Changes to a nanobody against a bacterial cytoplasmic protein

Target, a bacterial cytoplasmic protein: MEIKKASEYSIYNMAELANSILAGCYYCKSIFNASEIKETTDDGKTALCPKCGIDSVLPESSPFQLNSETLTALNKFWF

Starting nanobody, numbered sequentially: DVQLVESGGGLVQPGGSLRLSCAASESIASISRLAWYRQGPGEQRELVAVIYSDGRTVYADSVKGRFTISRDNAKNMVYLLMSNLRPEDTAVYYCNRRAGGPWGQGTQVTVSS

Folding the sequences together gives this model.
């Protein structure tokens, strides 16, 4: 199921985020500019959310729309 | 697959302390994220605390200042030290990893006078 694949886009995503304008976090459900990302894990390869610090950041180029409904559905499944 | 087994739960009075343990079936040194979740009676599961492989931690607002997550890679253990426990902390506590997957049986924590 598509929701079950979200981790494929939130892990090892810094290269994708470097080419993105927007990102969204499916823990705190915030949407923000990818340039706001300052901290990482996985040796710099995975973004941490600039609002909450959790590694649940989706680039805008992922299959998931960055909107409240989608982030809420992802939150409910993963968290 | 890494198997994670929770233990250390019990009955404790409000204001008390308890340490939960999560034993891994293989090395956790390469596991990027480990977390504790909890599920109260009739409630959905919620994230409690996260620890990353570099030692960074994140806590739910409801437990900040009262709970401490830690990992001991040499013993393949993750711990949750719970202090100043409240009745609303009553739940089954689960340990899980980043990719999700099957939940264990968990360990029951009951805070009651």
């Amino acid at each position: 199921m598509e929701i079950k694949k979200a981790s494929e886009y939130s892990i090892y995503n810094m290269a994708e985020l470097a080419n993105s304008i927007l990102a969204g976090c499916y823990y705190c459900k915030s949407i923000f500019n990818a340039s706001e990302i300052k901290e990482t894990t996985d040796d710099g390869k995975t973004a941490l959310c600039p609002k909450c610090g959790i590694d649940s950041v989706l680039p805008e180029s992922s299959p998931f729309q960055l909107n409240s409904e989608t982030l809420t559905a992802l939150n409910k499944f993963w968290f | 697959d890494v198997q994670l087994v929770e233990s250390g739960g019990g009955l404790v009075q409000p204001g008390g302390s308890l340490r939960l343990s999560c034993a891994a079936s293989e090395s956790i040194a390469s596991i990027s994220r480990l977390a504790w979740y909890r599920q109260g009676p009739g409630e959905q599961r919620e994230l409690v605390a996260v620890i990353y492989s570099d030692g960074r931690t994140v806590y739910a607002d409801s437990v900040k200042g009262r709970f401490t997550i830690s990992r001991d890679n040499a013993k393949n253990m993750v711990y949750l030290l719970m202090s100043n426990l409240r009745p609303e902390d009553t739940a089954v506590y689960y340990c899980n990893r980043r990719a999700g997957g099957p939940w264990g049986q968990g360990t029951q924590v009951t805070v009651s006078s």

All structures and binding outcomes here are computed predictions, not measurements.

Mutant 1 combines S32V in CDR1 with R56K in CDR2. Ser32 hydrogen-bonds to target Asp42, while Arg56 forms a salt bridge with target Glu39, lies against Leu48 and hydrogen-bonds to the Thr40 backbone. The pair is predicted to weaken binding greatly, and no reliable pose emerges. Valine lacks the hydroxyl and lysine offers fewer hydrogen-bonding groups, so either could be responsible.

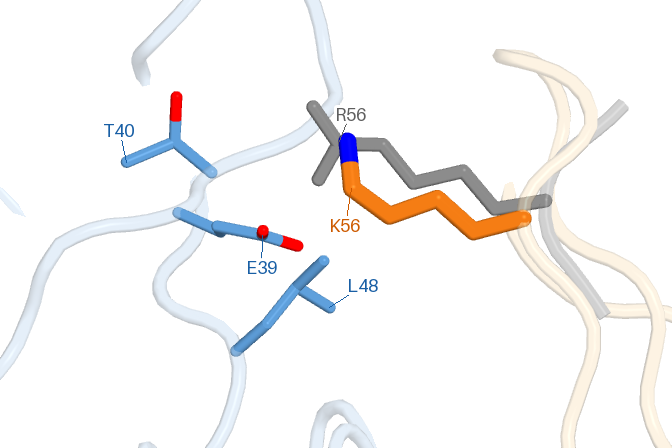
R56K beside Glu39, Thr40 and Leu48, with the old side chain gray, the new one orange and target residues blue. These views use one predicted model apiece and draw its polar contacts as dashes; a bond that most other predictions lack is treated as absent in the text.

Mutant 2 carries V50N, at a CDR2 valine resting on target Ile54. Predicted binding is essentially unchanged, and the starting design remains the running best. Asn50 finds no stable partner and the pose shifts. Nanobody Tyr52 loses a hydrogen bond to target Asp55, but framework residues gain contacts with target Tyr27, Lys76 and Phe79, which may compensate.

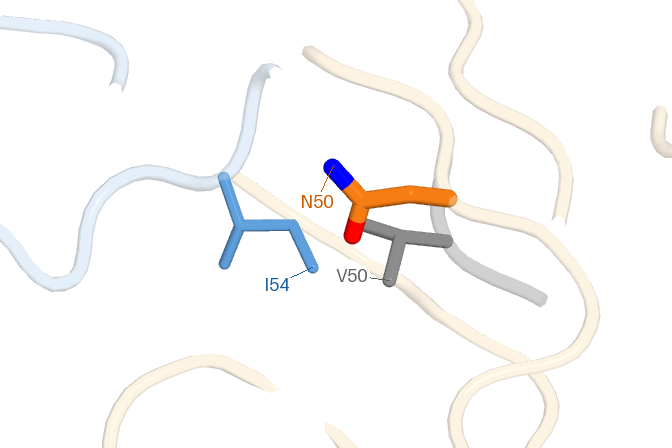
V50N beside target Ile54.

Mutant 3, Y52V, replaces a CDR2 tyrosine that lies against target Leu48 and Asp55 and hydrogen-bonds to both the side chain and backbone of Asp55. The modelled interface deteriorates sharply, leaving the pose uncertain. Valine is probably too short to fill the site, and its side chain cannot hydrogen-bond.

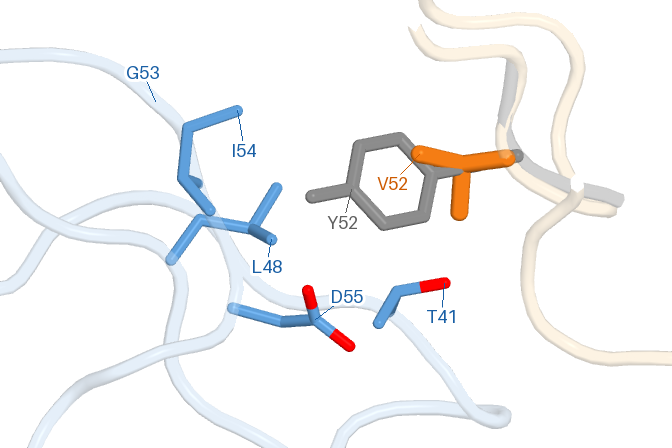
Y52V, laid onto the earlier design's pose, near target Thr41, Leu48, Gly53, Ile54 and Asp55.

Mutant 4 makes the change R98Y in CDR3, where arginine touches target Ile11 and forms salt bridges with Asp42 and Asp55. This is predicted to diminish binding severely. No dependable pose results, plausibly because a neutral ring cannot balance two carboxylates.

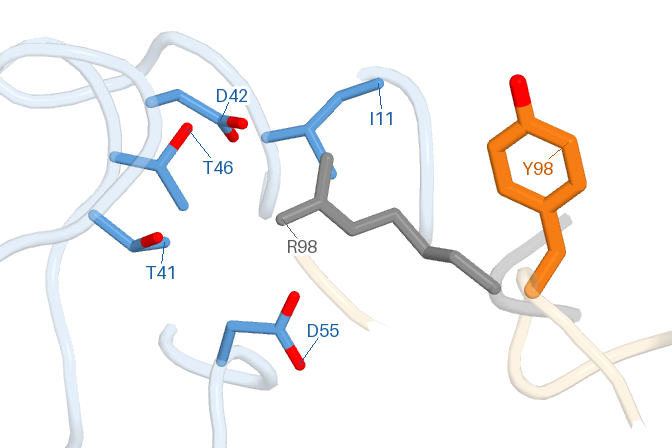
R98Y near target Ile11, Thr41, Asp42, Thr46 and Asp55.

Mutant 5, Y52F, removes only the hydroxyl from the tyrosine that contacts target Leu48 and Asp55. It is predicted to weaken binding, though less than valine does. The pose is again uncertain. The comparison suggests that both the ring and its hydroxyl contribute.

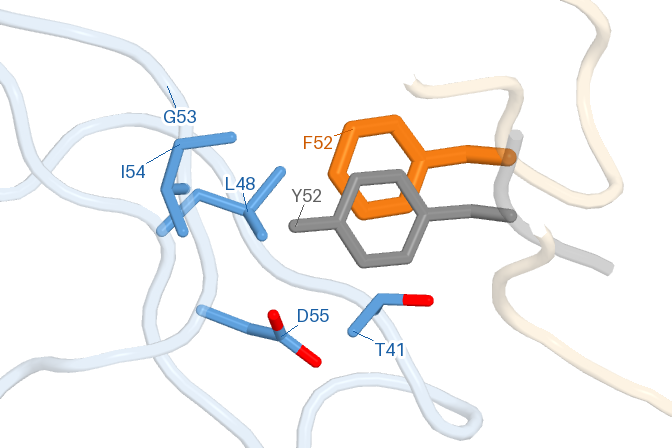
Y52F near target Thr41, Leu48, Gly53, Ile54 and Asp55.

Mutant 6 introduces R33N in CDR1, at an arginine that rests against target Asp55 in a salt bridge. The modelled interface deteriorates, and the nanobody cannot be placed with confidence. Asparagine likely lacks the reach and charge to engage this aspartate.

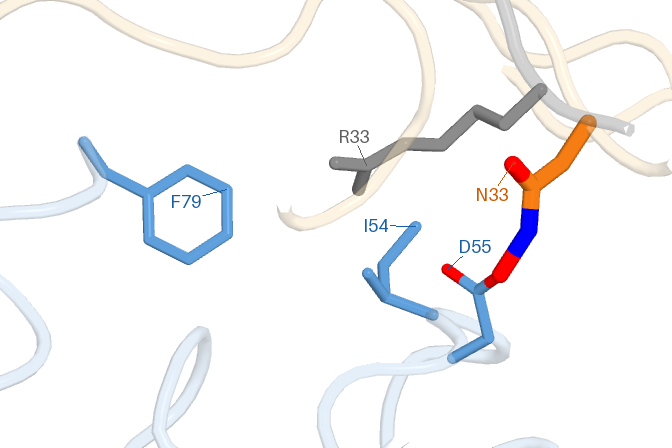
R33N near target Ile54, Asp55 and Phe79.

Mutant 7 pairs Y52E with G100D. Tyr52 contacts target Leu48 and Asp55, while Gly100 in CDR3 only grazes target Trp78. Together the changes are predicted to diminish binding drastically, with no credible pose. Two new negative charges may be repelled by the acidic surface, although losing the tyrosine could suffice.

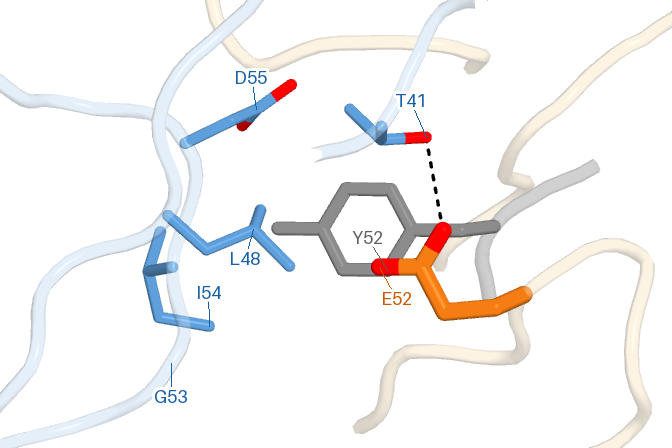
Y52E near target Thr41, Leu48, Gly53, Ile54 and Asp55.

Mutant 8 carries A99R, at a CDR3 alanine in marginal contact with target Trp78. The change is predicted to boost binding and joins the running best. Arg99 forms a salt bridge with target Asp55, hydrogen-bonds to its backbone and lies against Trp78 and Phe79. Nanobody Gln44 gains a hydrogen bond to the target Lys76 backbone, while Arg98 gives up target Ile11 and Asp55. A long, positively charged side chain seems to suit this meeting of acidic and aromatic residues.

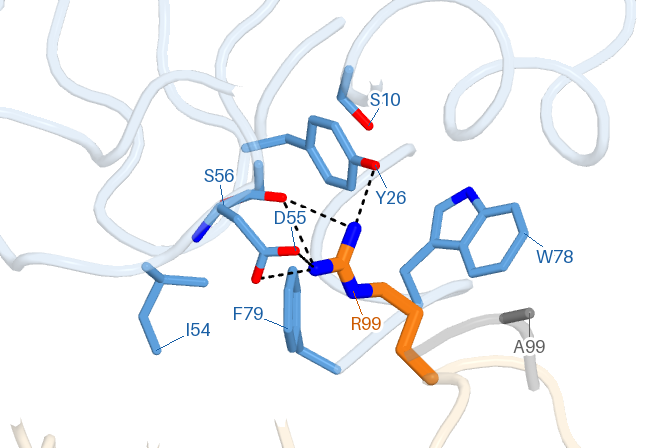
A99R, with the old binder laid onto the new pose, near target Asp55, Trp78 and Phe79.

Mutant 9 combines R56Y and R99V. Arg56 pairs with target Glu39, and Arg99 contacts target Asp55, Trp78 and Phe79. The modelled interface deteriorates badly, and no reliable pose remains. Removing two salt-bridging residues is a likely cause, but their shares cannot be separated.

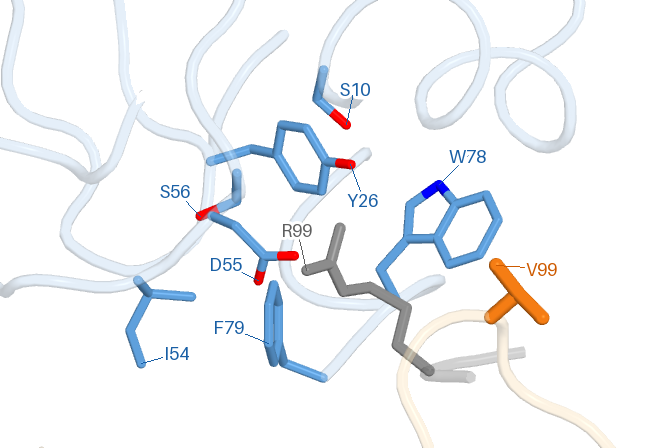
R99V near target Asp55, Trp78 and Phe79.

Mutant 10, S53N, alters a CDR2 serine with no consistent target contact. Predicted binding stays about level, so the change is not kept. Asn53 just brushes target Thr41, probably too lightly to matter.

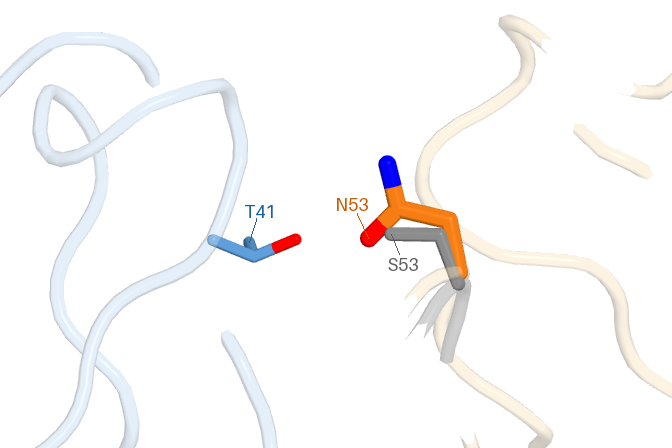
S53N beside target Thr41.

Mutant 11 places R56Q at the arginine paired with target Glu39. It is predicted to weaken binding. Gln56 hydrogen-bonds to the target Thr40 backbone instead of engaging Glu39. Nanobody Asp54 gains a hydrogen bond to target Thr41, but Ser32, Gln44 and Leu47 lose theirs to target Asp42, Lys76 and Phe79. The missing Glu39 contact and these wider losses may both contribute.

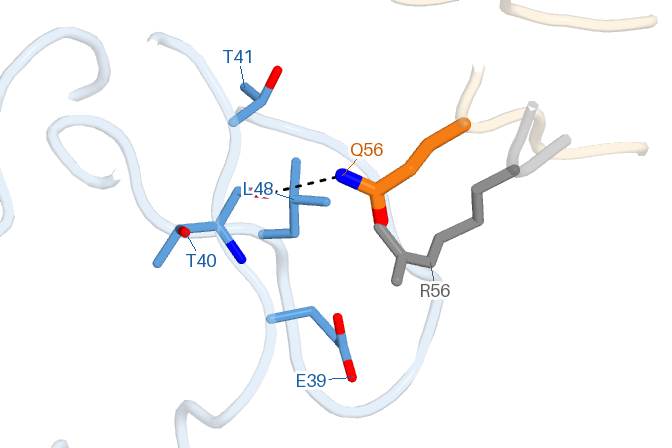
R56Q near target Glu39, Thr40, Thr41 and Leu48.

Mutant 12 joins S32K with V58H. Ser32 hydrogen-bonds to target Asp42, and Val58 in CDR2 sits against target Gly53 and Ile54. The combination is predicted to diminish binding greatly, and its pose is unresolved. Either larger side chain might crowd a close contact.

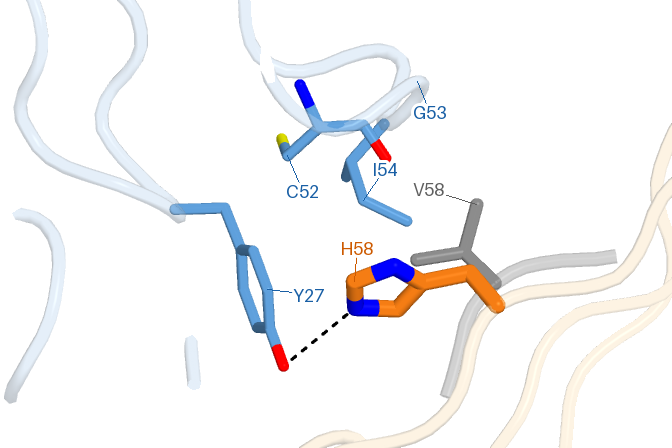
V58H near target Tyr27, Cys52, Gly53 and Ile54.

Mutant 13 carries Y52T and R99V. Both original residues bond to target Asp55, with Tyr52 also touching Thr41 and Leu48, and Arg99 touching Trp78 and Phe79. The modelled interface deteriorates steeply, with no trustworthy pose. The short replacements probably cannot reach Asp55, though neither is tested alone.

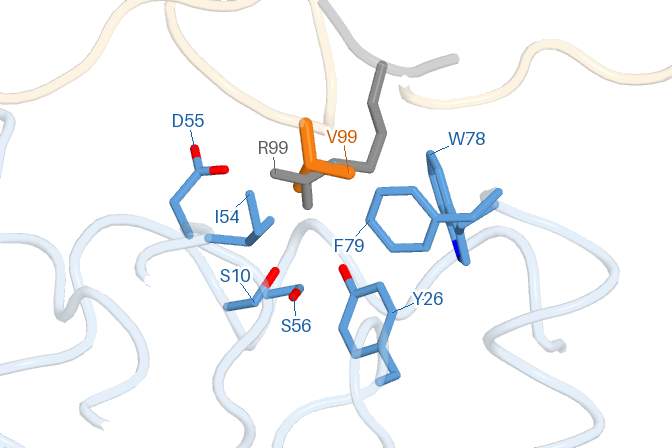
R99V near target Ile54, Asp55, Trp78 and Phe79.

Mutant 14, R33Y, exchanges the CDR1 arginine paired with target Asp55 for an aromatic residue. This is predicted to weaken binding greatly. Tyr33 only skims target Asp55 and Phe79, and nanobody Ser32 moves its hydrogen bond from target Asp42 to Thr41. As with asparagine, the lost positive charge is a likely cause.

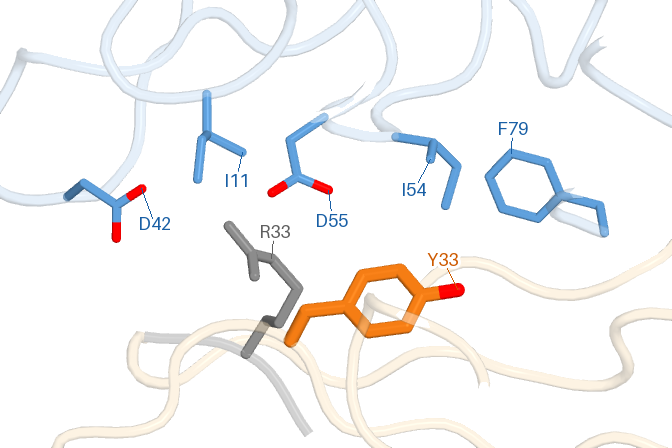
R33Y near target Ile11, Asp42, Ile54, Asp55 and Phe79.

Mutant 15 combines S53N and G100P. Ser53 has no lasting contact, and Gly100 lightly touches target Trp78. The pair is predicted to strengthen binding, and both changes enter the running best. Pro100 nestles against Phe77 and Trp78 in a target helix, while Asn53 grazes target Thr41. Nanobody Arg33 and Tyr37 gain contact with target Phe79, although Arg99 releases Asp55 and Trp78. Since S53N alone makes little difference, proline probably supplies the gain, perhaps by covering the aromatic rings and stiffening CDR3.

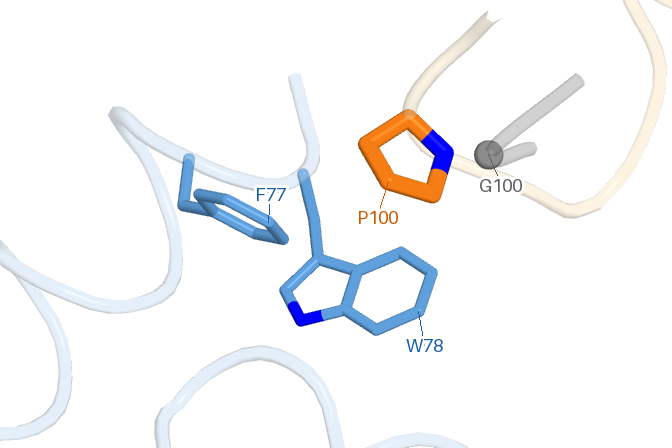
G100P beside target Phe77 and Trp78.

Mutant 16 introduces R56H, where arginine forms a salt bridge with target Glu39 and lies against Leu48. The modelled interface improves, and the change is kept. His56 hydrogen-bonds to Glu39 and maintains the Leu48 contact, while nanobody Asp54 gains a hydrogen bond to target Thr41. Unlike glutamine in an earlier background, histidine still engages Glu39, which suggests that this contact matters more than a full positive charge. The contacts do not clearly explain its advantage over arginine.

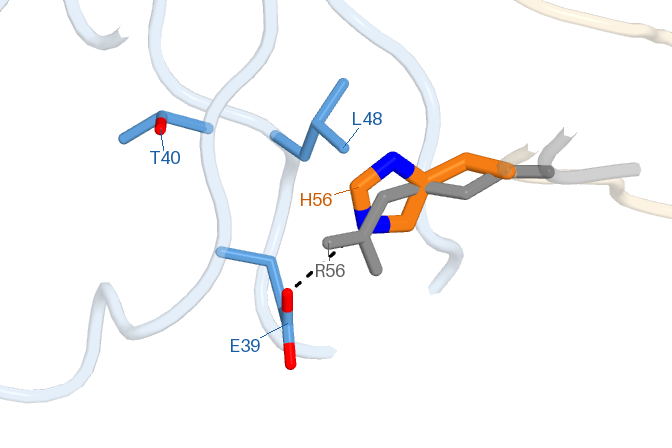
R56H near target Glu39, Thr40 and Leu48.

The best design overall carries S53N, R56H, A99R and G100P. It has a confidently modelled interface and is predicted to bind far more strongly than the starting nanobody.

Final sequence: DVQLVESGGGLVQPGGSLRLSCAASESIASISRLAWYRQGPGEQRELVAVIYNDGHTVYADSVKGRFTISRDNAKNMVYLLMSNLRPEDTAVYYCNRRRPGPWGQGTQVTVSS

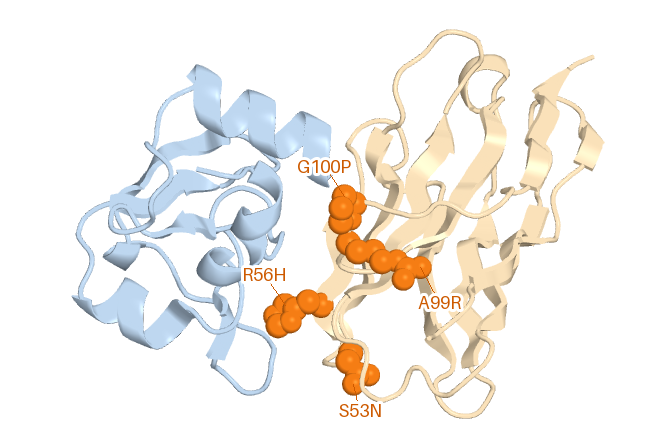
The final complex, with the target pale blue, the nanobody pale orange and side chains that differ from the start as orange spheres.

The predictions favor a binder that meets the target's acidic loops with positive charges and hydrogen-bond donors. Arg33 pairs with target Asp55, Arg98 bridges Asp42 and Asp55, and Ser32 hydrogen-bonds to Asp42. Position 52 favors tyrosine, with its ring against target Leu48 and its hydroxyl available to Asp55. Position 56 favors a side chain that engages both Glu39 and Leu48, with histidine preferred to arginine. Arginine improves on alanine at position 99, although its contacts do not persist in the final model.

Around this polar core, the models favor nonpolar contacts: Pro100 on target Phe77 and Trp78, Tyr37 on Phe79, and Leu47, Val50 and Val58 around Ile54. Positions 50 and 53 tolerate asparagine. The predictions argue against replacing Tyr52 or neutralizing Arg33 or Arg98. Added acidic residues, changes to Ser32 and histidine at position 58 also look unfavorable, though these appear only in double mutants.